Target, addiction module antidote protein (HigA family): MKKKLHPVHPGEVLWEEFLKPMGISQNRLAVNIGVPPRRINEIVLGKRGITADTALRLAKFFGASAEFWLGLQSQYDLDVTAEELGERLEQEVRAYANAV

Starting antibody Fv: VH: EVKLHQSGAELVNPGASVKISCKAPGYTYPLYAIEWVKQRPGHGLEWIGEILFGYGKANYNEKFKDKATFTADTSSNTAYMQLSSLTSDDSAVYYCAKGGYGYWGQGTTVTVSS VL: DIELTQSPSSMYASLGERVTITCKASQDIYNDINWFQQKPGKSPKTLIYHASILEDGVPSRFSGSGSGQDYSLIISSLEFEDMGIYYCLQGINLPQTFGGGTKLELK

Computed backbone of the complex, before any changes:
């Protein structure tokens, strides 16, 4: 069993770095970006990823870029998948040798 | 508990402007918000609007959009509300509060003289 | 704008009594409601946020409940220091709006 820090879900960033410090409830965010409250709650709990649709809505609401949110999601997906693959990536894939 | 510190009481002539400060110690750019609230003596509370630090975004109650202007200085962690074209209806205690209302300022009394 | 109708507008209660103050919204506010206490000459103090979450340092005799349009602040056993005016606030839609207040006086 690997001993690693858990990958950081973009929902944790949304909650800890945006909603909580600004005093914005999850339900207020959901209503104001036009999504069901369950979607925001599941994102914050790490049960749901941020899609392009959600990223665009968050970017418009906060004034940040959609690329910021998608970047967080992409990094999370890479971190989780790398953990799941473990040694399989090295065992199953051969690097293209001698690429200049 | 962290307290918000507001500027002192103001006595002003009709038609003048005032600028109320609200210092929010311990908060860092860009993730904090300040709410502004009006209370006339013996009356309830009325939301004026809010400013989000670092994003430069302000949301105003339509009732106050031509009365109040919010600014912020993130380097000093201070929010400002300017009230313009003052009338007797603007005589009130004005509060700032952190977004979420966990902390309130002590209030700033504005009195518009006759 | 969302209207918050607070009831009662004022009341008298005895020490140790259970006190209930209600706040009815004109539409669903999705538990985005705060409760405040204001003592004479002081700024408001938050008691409850998100309908039921107790603010740090607030005595456990305070609680909040409700959903949809109907919310309550409850004081399980009234203390002398609980005298003041209580307000609810919705933040789900802008403008944020307050209830009219409930003046709580001790007998």
């Amino acid at each position: 069993m690997k001993k690693k820090l858990h990958p950081v879900h973009p929902g944790e960033v949304l909650w800890e770095e945006f909603l909580k410090p600004m005093g914005i409830s999850q339900n207020r965010l959901a209503v104001n970006i036009g999504v069901p409250p369950r979607r925001i709650n599941e994102i914050v709990l790490g049960k749901r990823g941020i899609t392009a649709d959600t990223a665009l809505r968050l970017a418009k609401f906060f004034g940040a870029s959609a690329e910021f949110w998608l970047g967080l999601q992409s990094q999370y997906d890479l971190d989780v998948t790398a953990e799941e693959l473990g040694e399989r990536l090295e065992q199953e894939v051969r690097a293209y040798a001698n690429a200049v | 508990e962290v307290k918000l510190h507001q500027s002192g009481a103001e006595l002003v002539n009709p038609g003048a402007s005032v600028k109320i400060s609200c210092k929010a110690p311990g908060y860092t750019y860009p993730l904090y918000a300040i709410e502004w609230v009006k209370q006339r003596p013996g009356h309830g509370l009325e939301w004026i609007g809010e400013i989000l630090f670092g994003y430069g975004k302000a949301n105003y109650n339509e009732k106050f959009k031509d009365k109040a202007t919010f600014t912020a200085d993130t380097s000093s962690n201070t929010a400002y509300m300017q009230l313009s074209s003052l009338t007797s209806d603007d005589s009130a205690v004005y509060y700032c509060a952190k977004g979420g209302y966990g902390y309130w300022g002590q209030g700033t009394t504005v009195t518009v003289s006759s | 704008d969302i209207e918050l109708t607070q009831s009662p507008s004022s009341m008298y209660a005895s020490l140790g009594e259970r006190v209930t103050i209600t706040c009815k919204a004109s539409q669903d506010i999705y538990n985005d409601i705060n409760w405040f206490q204001q003592k004479p000459g002081k700024s408001p103090k938050t008691l409850i946020y998100h309908a039921s979450i107790l603010e740090d340092g607030v005595p456990s005799r305070f609680s909040g409940s409700g959903s949809g349009q109907d919310y309550s602040l409850i004081i399980s056993s009234l203390e002398f220091e609980d005298m003041g005016i209580y307000y609810c606030l919705q933040g789900i839609n802008l403008p944020q709006t307050f209830g009219g207040g409930t003046k709580l006086e001790l007998k």

The antibody sits on a mostly helical site, with a nonpolar patch at F18, P21 and M22, a more polar stretch from S25 to N32, and an edge near F62. Binder residues are marked HC (heavy chain) or LC (light chain); unmarked residues are the target's. Numbering is sequential along each chain.

All structures and binding outcomes here are computed, not measured. Each trial modifies the current lead, initially the starting antibody.

## Trial 1: HC 32, LC 30

HC Y32 rests on P21; LC Y30 contacts N27, V31 and P37. Do Y to D at HC position 32 and Y to N at LC position 30 improve, impair or maintain binding?

Result: They likely impair it. The variant cannot be placed reliably, though lost aromatic packing is a plausible cause.

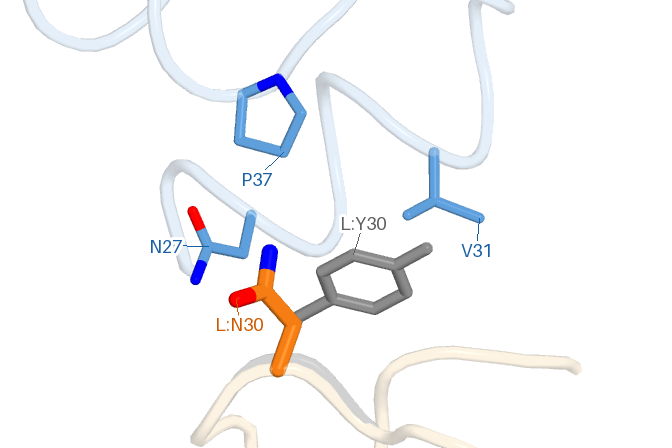
Y (gray) to N (orange) at LC position 30, overlaid on the earlier pose, with target N27, V31 and P37 in blue. Throughout, dashed lines are the polar contacts of just the one model drawn; the text counts only contacts that most of the models share.

## Trial 2: HC 29, LC 93

HC Y29 has no stable contact; LC N93 grazes V31. How do Y to S at HC position 29 and N to L at LC position 93 affect affinity?

Result: Predicted affinity increases greatly, and both carry forward. The serine meets P21 as HC Y32 loosens from it, and the leucine brushes V31 and N32. Either replacement could be responsible.

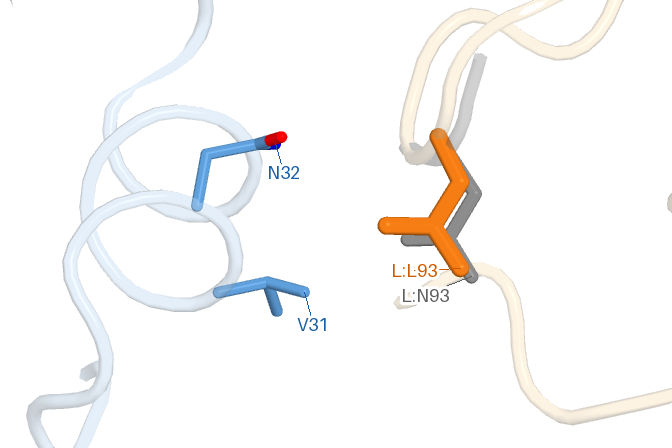
N to L at LC position 93, beside V31 and N32.

## Trial 3: HC 31 and 32

HC L31 lies against F18 and M22; HC Y32 skims P21 and M22. True or false: L to N at HC position 31 with Y to L at HC position 32 costs binding?

Result: False; predicted binding improves, and both carry forward. The asparagine contacts F18, P21 and M22 and hydrogen-bonds to the E17 and M22 backbones, while the leucine grazes P21. These bonds may outweigh the P21 contacts that HC S29 and HC K98 lose.

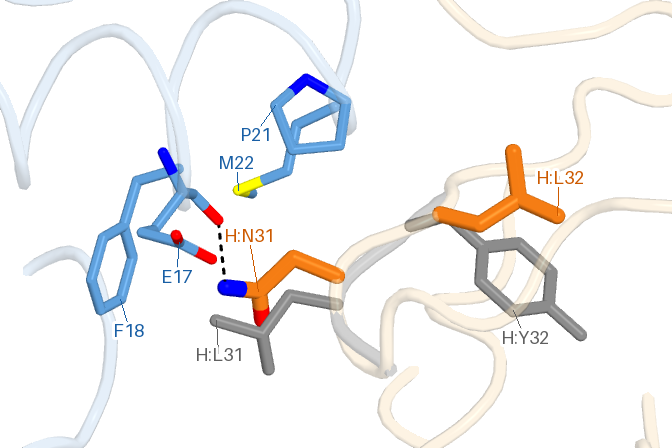
L to N at HC position 31 and Y to L at 32, with E17, F18, P21 and M22.

## Trial 4: HC 31, LC 32

HC N31 bonds to E17 and M22; LC D32 lightly touches S25 and R28. Would N to K at HC position 31 with D to T at LC position 32 weaken binding?

Result: Yes, predicted binding is far weaker. No dependable pose emerges; lysine may be too long to reproduce asparagine's bonds.

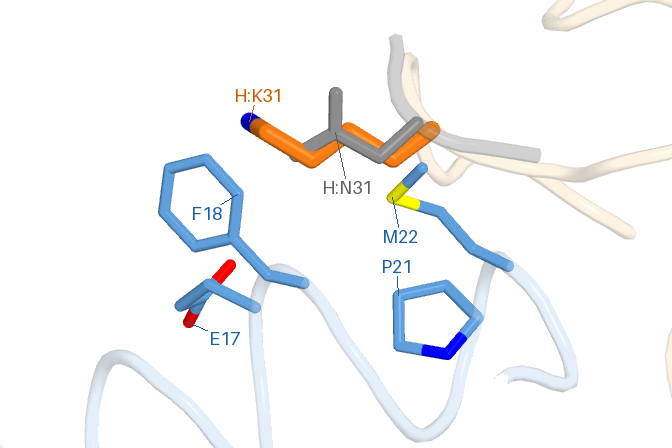
N to K at HC position 31, with E17, F18, P21 and M22.

## Trial 5: HC 53 and 57

HC F53 makes no lasting contact; HC K57 brushes F61. Do F to I at HC position 53 and K to R at HC position 57 improve, impair or maintain binding?

Result: They likely improve it, and both join the current lead. Arginine hydrogen-bonds to the F62 backbone, and HC S29 regains P21. Arginine's branched, donor-rich tip may explain the gain, though the isoleucine, also without stable contact, could help indirectly.

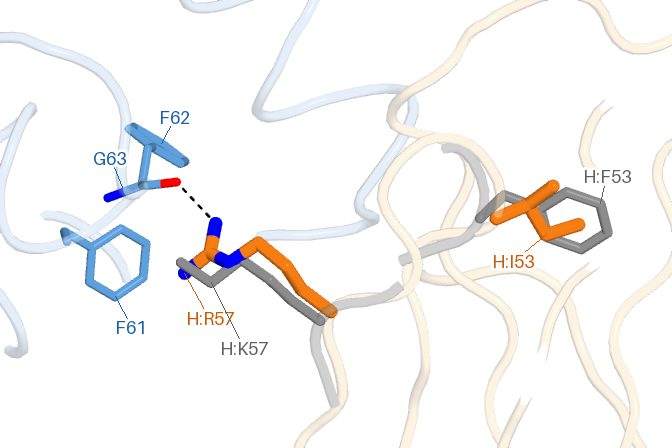
K to R at HC position 57 and F to I at 53, with F61, F62 and G63.

## Trial 6: LC 92 and 93

LC I92 nestles against N27, R28 and V31, its backbone bonding to N32; LC L93 grazes V31 and N32. How do I to N at LC position 92 and L to S at LC position 93 affect affinity?

Result: Predicted affinity falls sharply. The pose is uncertain, but two polar side chains probably cover V31 poorly.

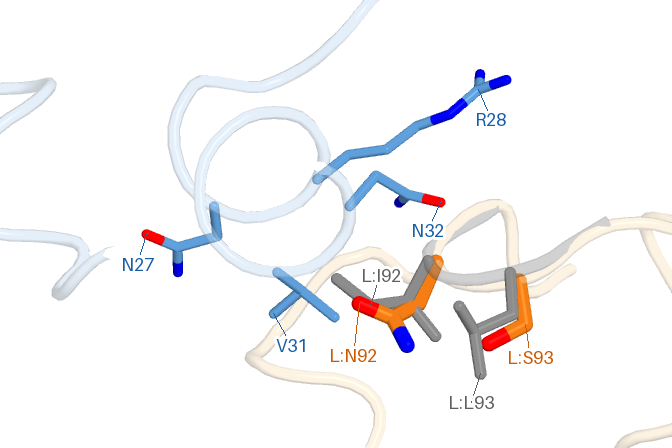
I to N at LC position 92 and L to S at 93, overlaid on the earlier pose beside N27, R28, V31 and N32.

## Trial 7: HC 32, LC 30

HC L32 skims P21; LC Y30 covers N27 and V31. True or false: L to A at HC position 32 with Y to N at LC position 30 costs binding?

Result: True, a large loss is predicted. LC N30 keeps the backbone bond to N27 but loses the ring's packing. Alanine still skims P21, yet HC N31 loosens from P21 and M22, so both replacements may contribute.

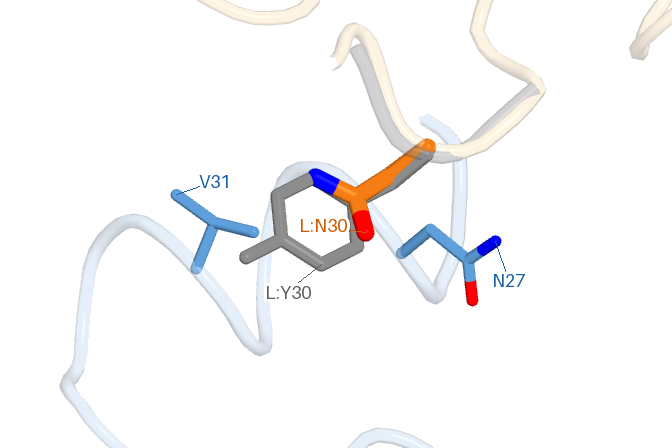
Y to N at LC position 30, beside N27 and V31.

## Trial 8: HC 27 and 32

HC Y27 lacks stable contact; HC L32 grazes P21. Would Y to W at HC position 27 with L to D at HC position 32 weaken binding?

Result: Yes, greatly, by prediction. Neither position's contacts change, but HC N31 loses its P21 packing and M22 backbone bond, suggesting a shifted loop.

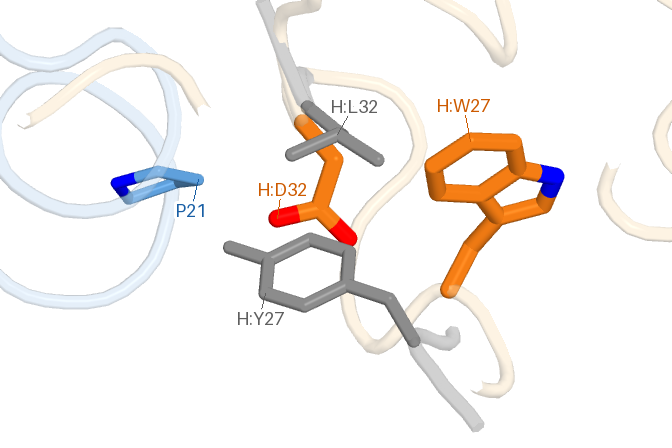
L to D at HC position 32 and Y to W at 27, with P21.

## Trial 9: HC 31 and 32

HC N31 bonds to E17 and M22; HC L32 brushes P21. Do N to Q at HC position 31 and L to I at HC position 32 improve, impair or maintain binding?

Result: They likely impair it. Both new residues rest on P21, and glutamine reaches F18, but the two bonds disappear, as does one between HC A33 and P21. One extra methylene may spoil the spacing.

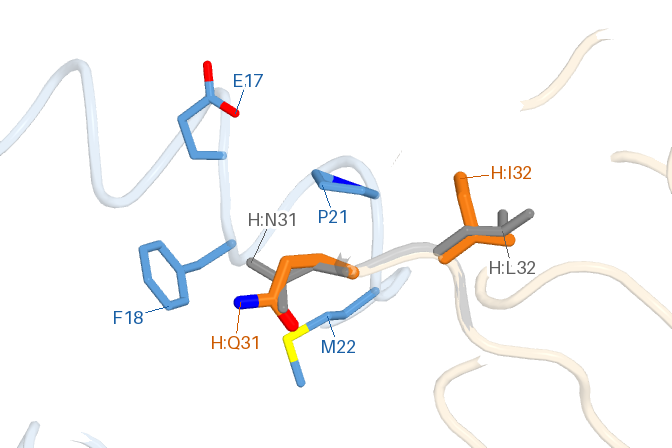
N to Q at HC position 31 and L to I at 32, with E17, F18, P21 and M22.

## Trial 10: HC 50 and 99

HC E50 forms a salt bridge with R28; HC G99 skims M22 and G23. How do E to D at HC position 50 and G to D at HC position 99 affect affinity?

Result: Computed affinity drops steeply, leaving no reliable pose. The shorter acid may miss R28, or the added side chain may crowd M22.

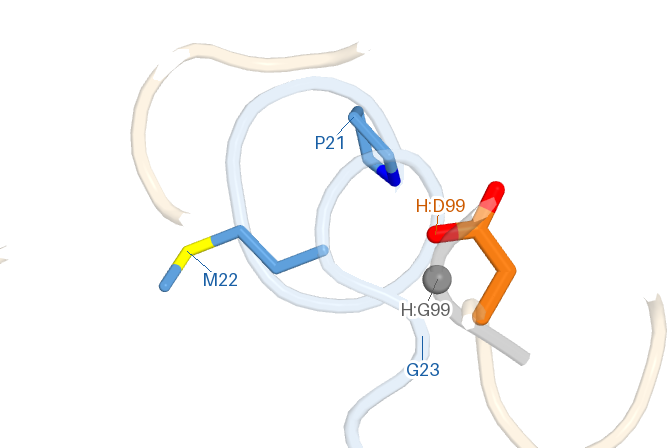
G to D at HC position 99, near P21, M22 and G23.

## Trial 11: HC 31 and 57

HC N31 bonds to E17 and M22, and HC R57 to F62. True or false: N to Y at HC position 31 with R to V at HC position 57 costs binding?

Result: True, the expected loss is large. Tyrosine contacts F18 and keeps the M22 bond, while valine has no stable partner. Losing the E17 and F62 bonds is the likely reason.

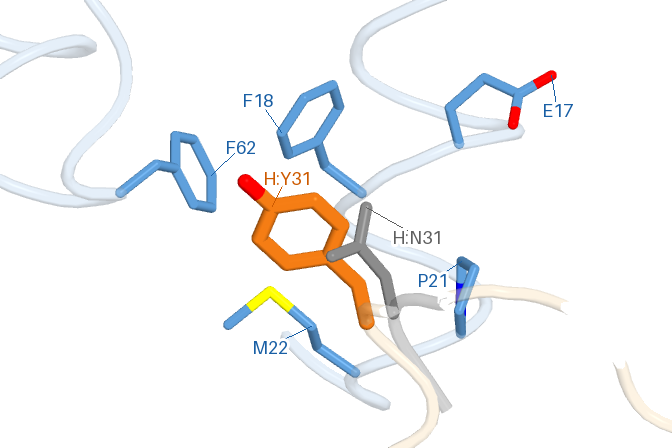
N to Y at HC position 31, with E17, F18, P21, M22 and F62.

## Trial 12: HC 31 and 100

HC N31 holds E17, P21 and M22; HC G100 grazes M22 and G23. Would N to K at HC position 31 with G to Q at HC position 100 weaken binding?

Result: Yes, modelled binding is much weaker. The pose is unresolved, but either longer side chain could crowd the area around M22.

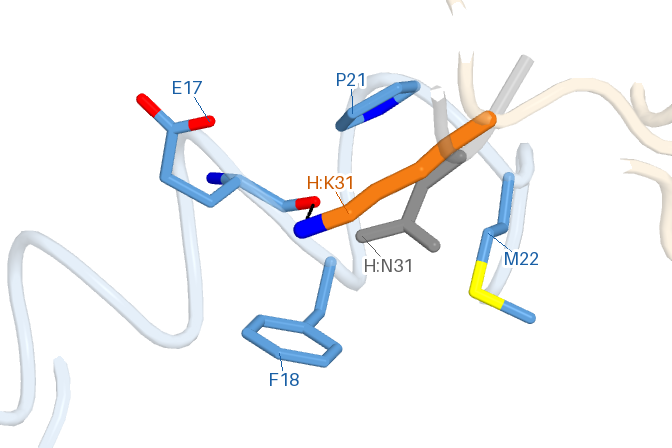
N to K at HC position 31, beside E17, F18, P21 and M22.

## Trial 13: HC 27 and 99

HC Y27 has no stable partner; HC G99 brushes M22 and G23. Do Y to H at HC position 27 and G to F at HC position 99 improve, impair or maintain binding?

Result: They likely impair it severely. Histidine adds no contact. Phenylalanine reaches M22, I24 and R28, but HC S29 loses P21 and LC D32 loses its S25 bond. The ring may wedge the surfaces apart.

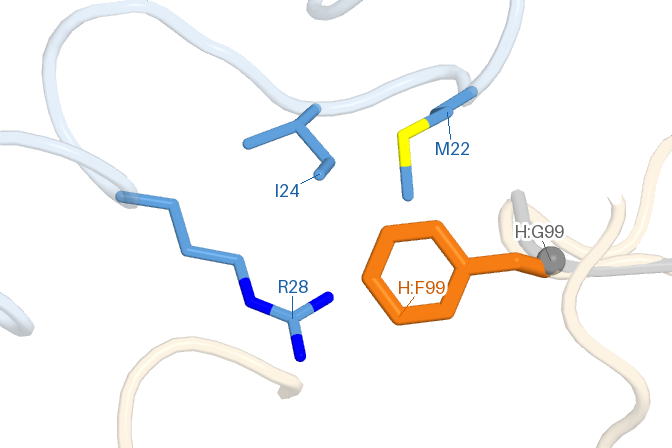
G to F at HC position 99, with the earlier binder overlaid on the new pose near M22, I24 and R28.

## Trial 14: LC 32 and 94

LC D32 hydrogen-bonds to S25; LC L94 grazes R28. How do D to L at LC position 32 and L to W at LC position 94 affect affinity?

Result: Predicted affinity decreases greatly, with no trustworthy pose. Leucine's side chain cannot hydrogen-bond, and tryptophan may crowd R28.

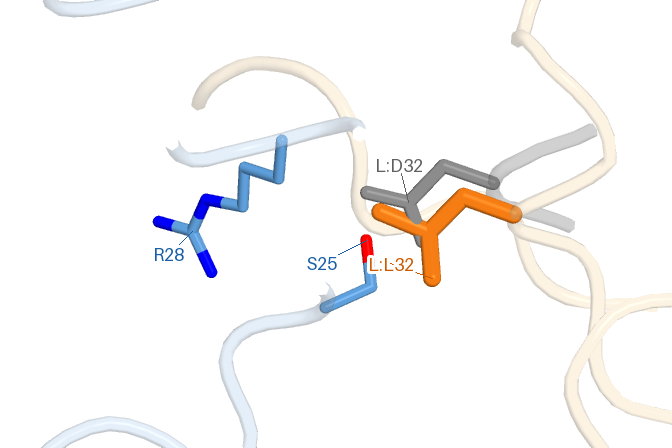
D to L at LC position 32, near S25 and R28.

## Trial 15: HC 29 and 31

HC S29 rests on P21; HC N31 holds E17, P21 and M22. True or false: S to G at HC position 29 with N to G at HC position 31 costs binding?

Result: True, a heavy loss is predicted. HC G29 loses contact, HC G31 only brushes P21 and M22, and HC R57 switches its bond to F61. Two glycines probably leave the loop too bare and flexible.

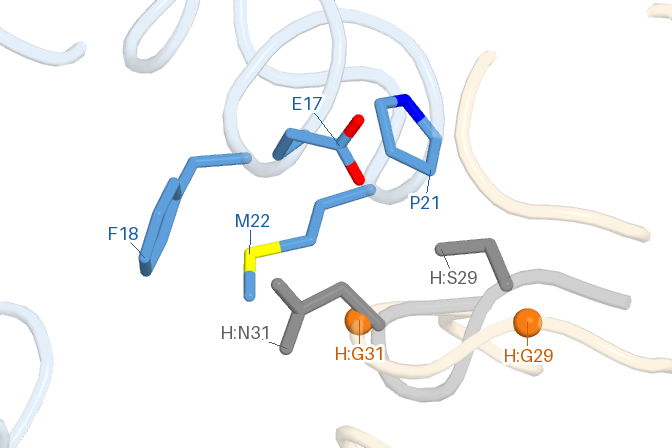
N to G at HC position 31 and S to G at 29, with E17, F18, P21 and M22.

## Trial 16: HC 99 and 100

Both HC glycines skim M22 and G23. Would G to R at HC position 99 with G to E at HC position 100 weaken binding?

Result: Yes, computed binding is far weaker. No pose is convincing, perhaps because long, charged side chains lack room here.

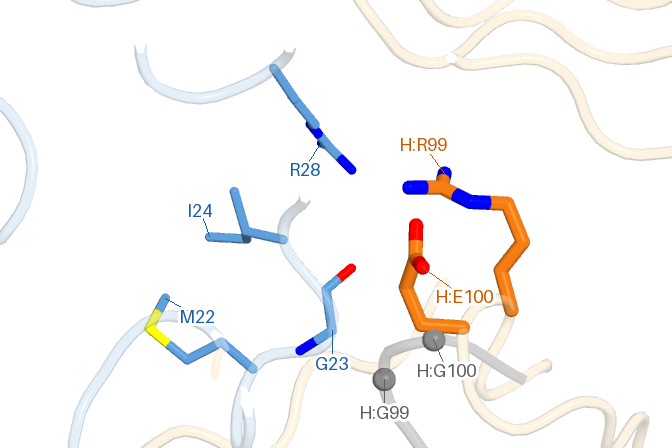
G to R at HC position 99 and G to E at 100, with M22, G23, I24 and R28.

## Trial 17: HC 27 and 57

HC Y27 makes no lasting contact; HC R57 bonds to F62. Do Y to K at HC position 27 and R to W at HC position 57 improve, impair or maintain binding?

Result: They likely impair it greatly. Lysine finds no partner, tryptophan merely grazes F62, and LC D32 loses its S25 bond. The missing hydrogen bonds may account for the drop.

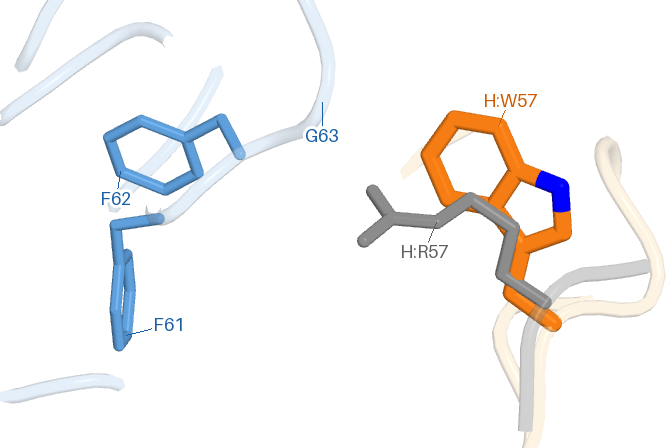
R to W at HC position 57, beside F61, F62 and G63.

## What this target wants

The best design comes from trial 5 and includes the replacements from trials 2 and 3. It has a confidently modelled interface and is predicted to bind far better than the start.

Final sequence: VH: EVKLHQSGAELVNPGASVKISCKAPGYTSPNLAIEWVKQRPGHGLEWIGEILIGYGRANYNEKFKDKATFTADTSSNTAYMQLSSLTSDDSAVYYCAKGGYGYWGQGTTVTVSS VL: DIELTQSPSSMYASLGERVTITCKASQDIYNDINWFQQKPGKSPKTLIYHASILEDGVPSRFSGSGSGQDYSLIISSLEFEDMGIYYCLQGILLPQTFGGGTKLELK

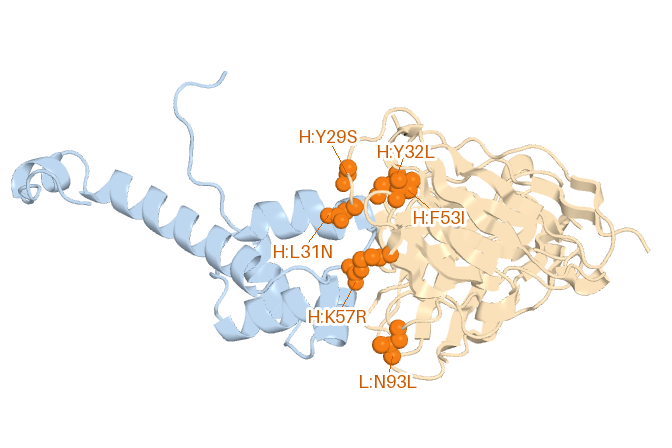
The final complex, with the target pale blue, the binder pale orange and replaced side chains as orange spheres.

The predictions favor compact residues around P21 and M22: serine at HC 29, alanine at HC 33, and asparagine at HC 31, which also bonds to the E17 backbone. They favor arginine at HC 57 for the F62 backbone, glutamate at HC 50 for R28, aspartate at LC 32 for S25, and nonpolar cover over N27 and V31 from LC Y30 and LC I92.

They argue against adding side chains at HC G99 and HC G100, lengthening or removing the side chain of HC N31, and placing small polar residues over V31. Because replacements come in pairs, each single-position preference remains an inference.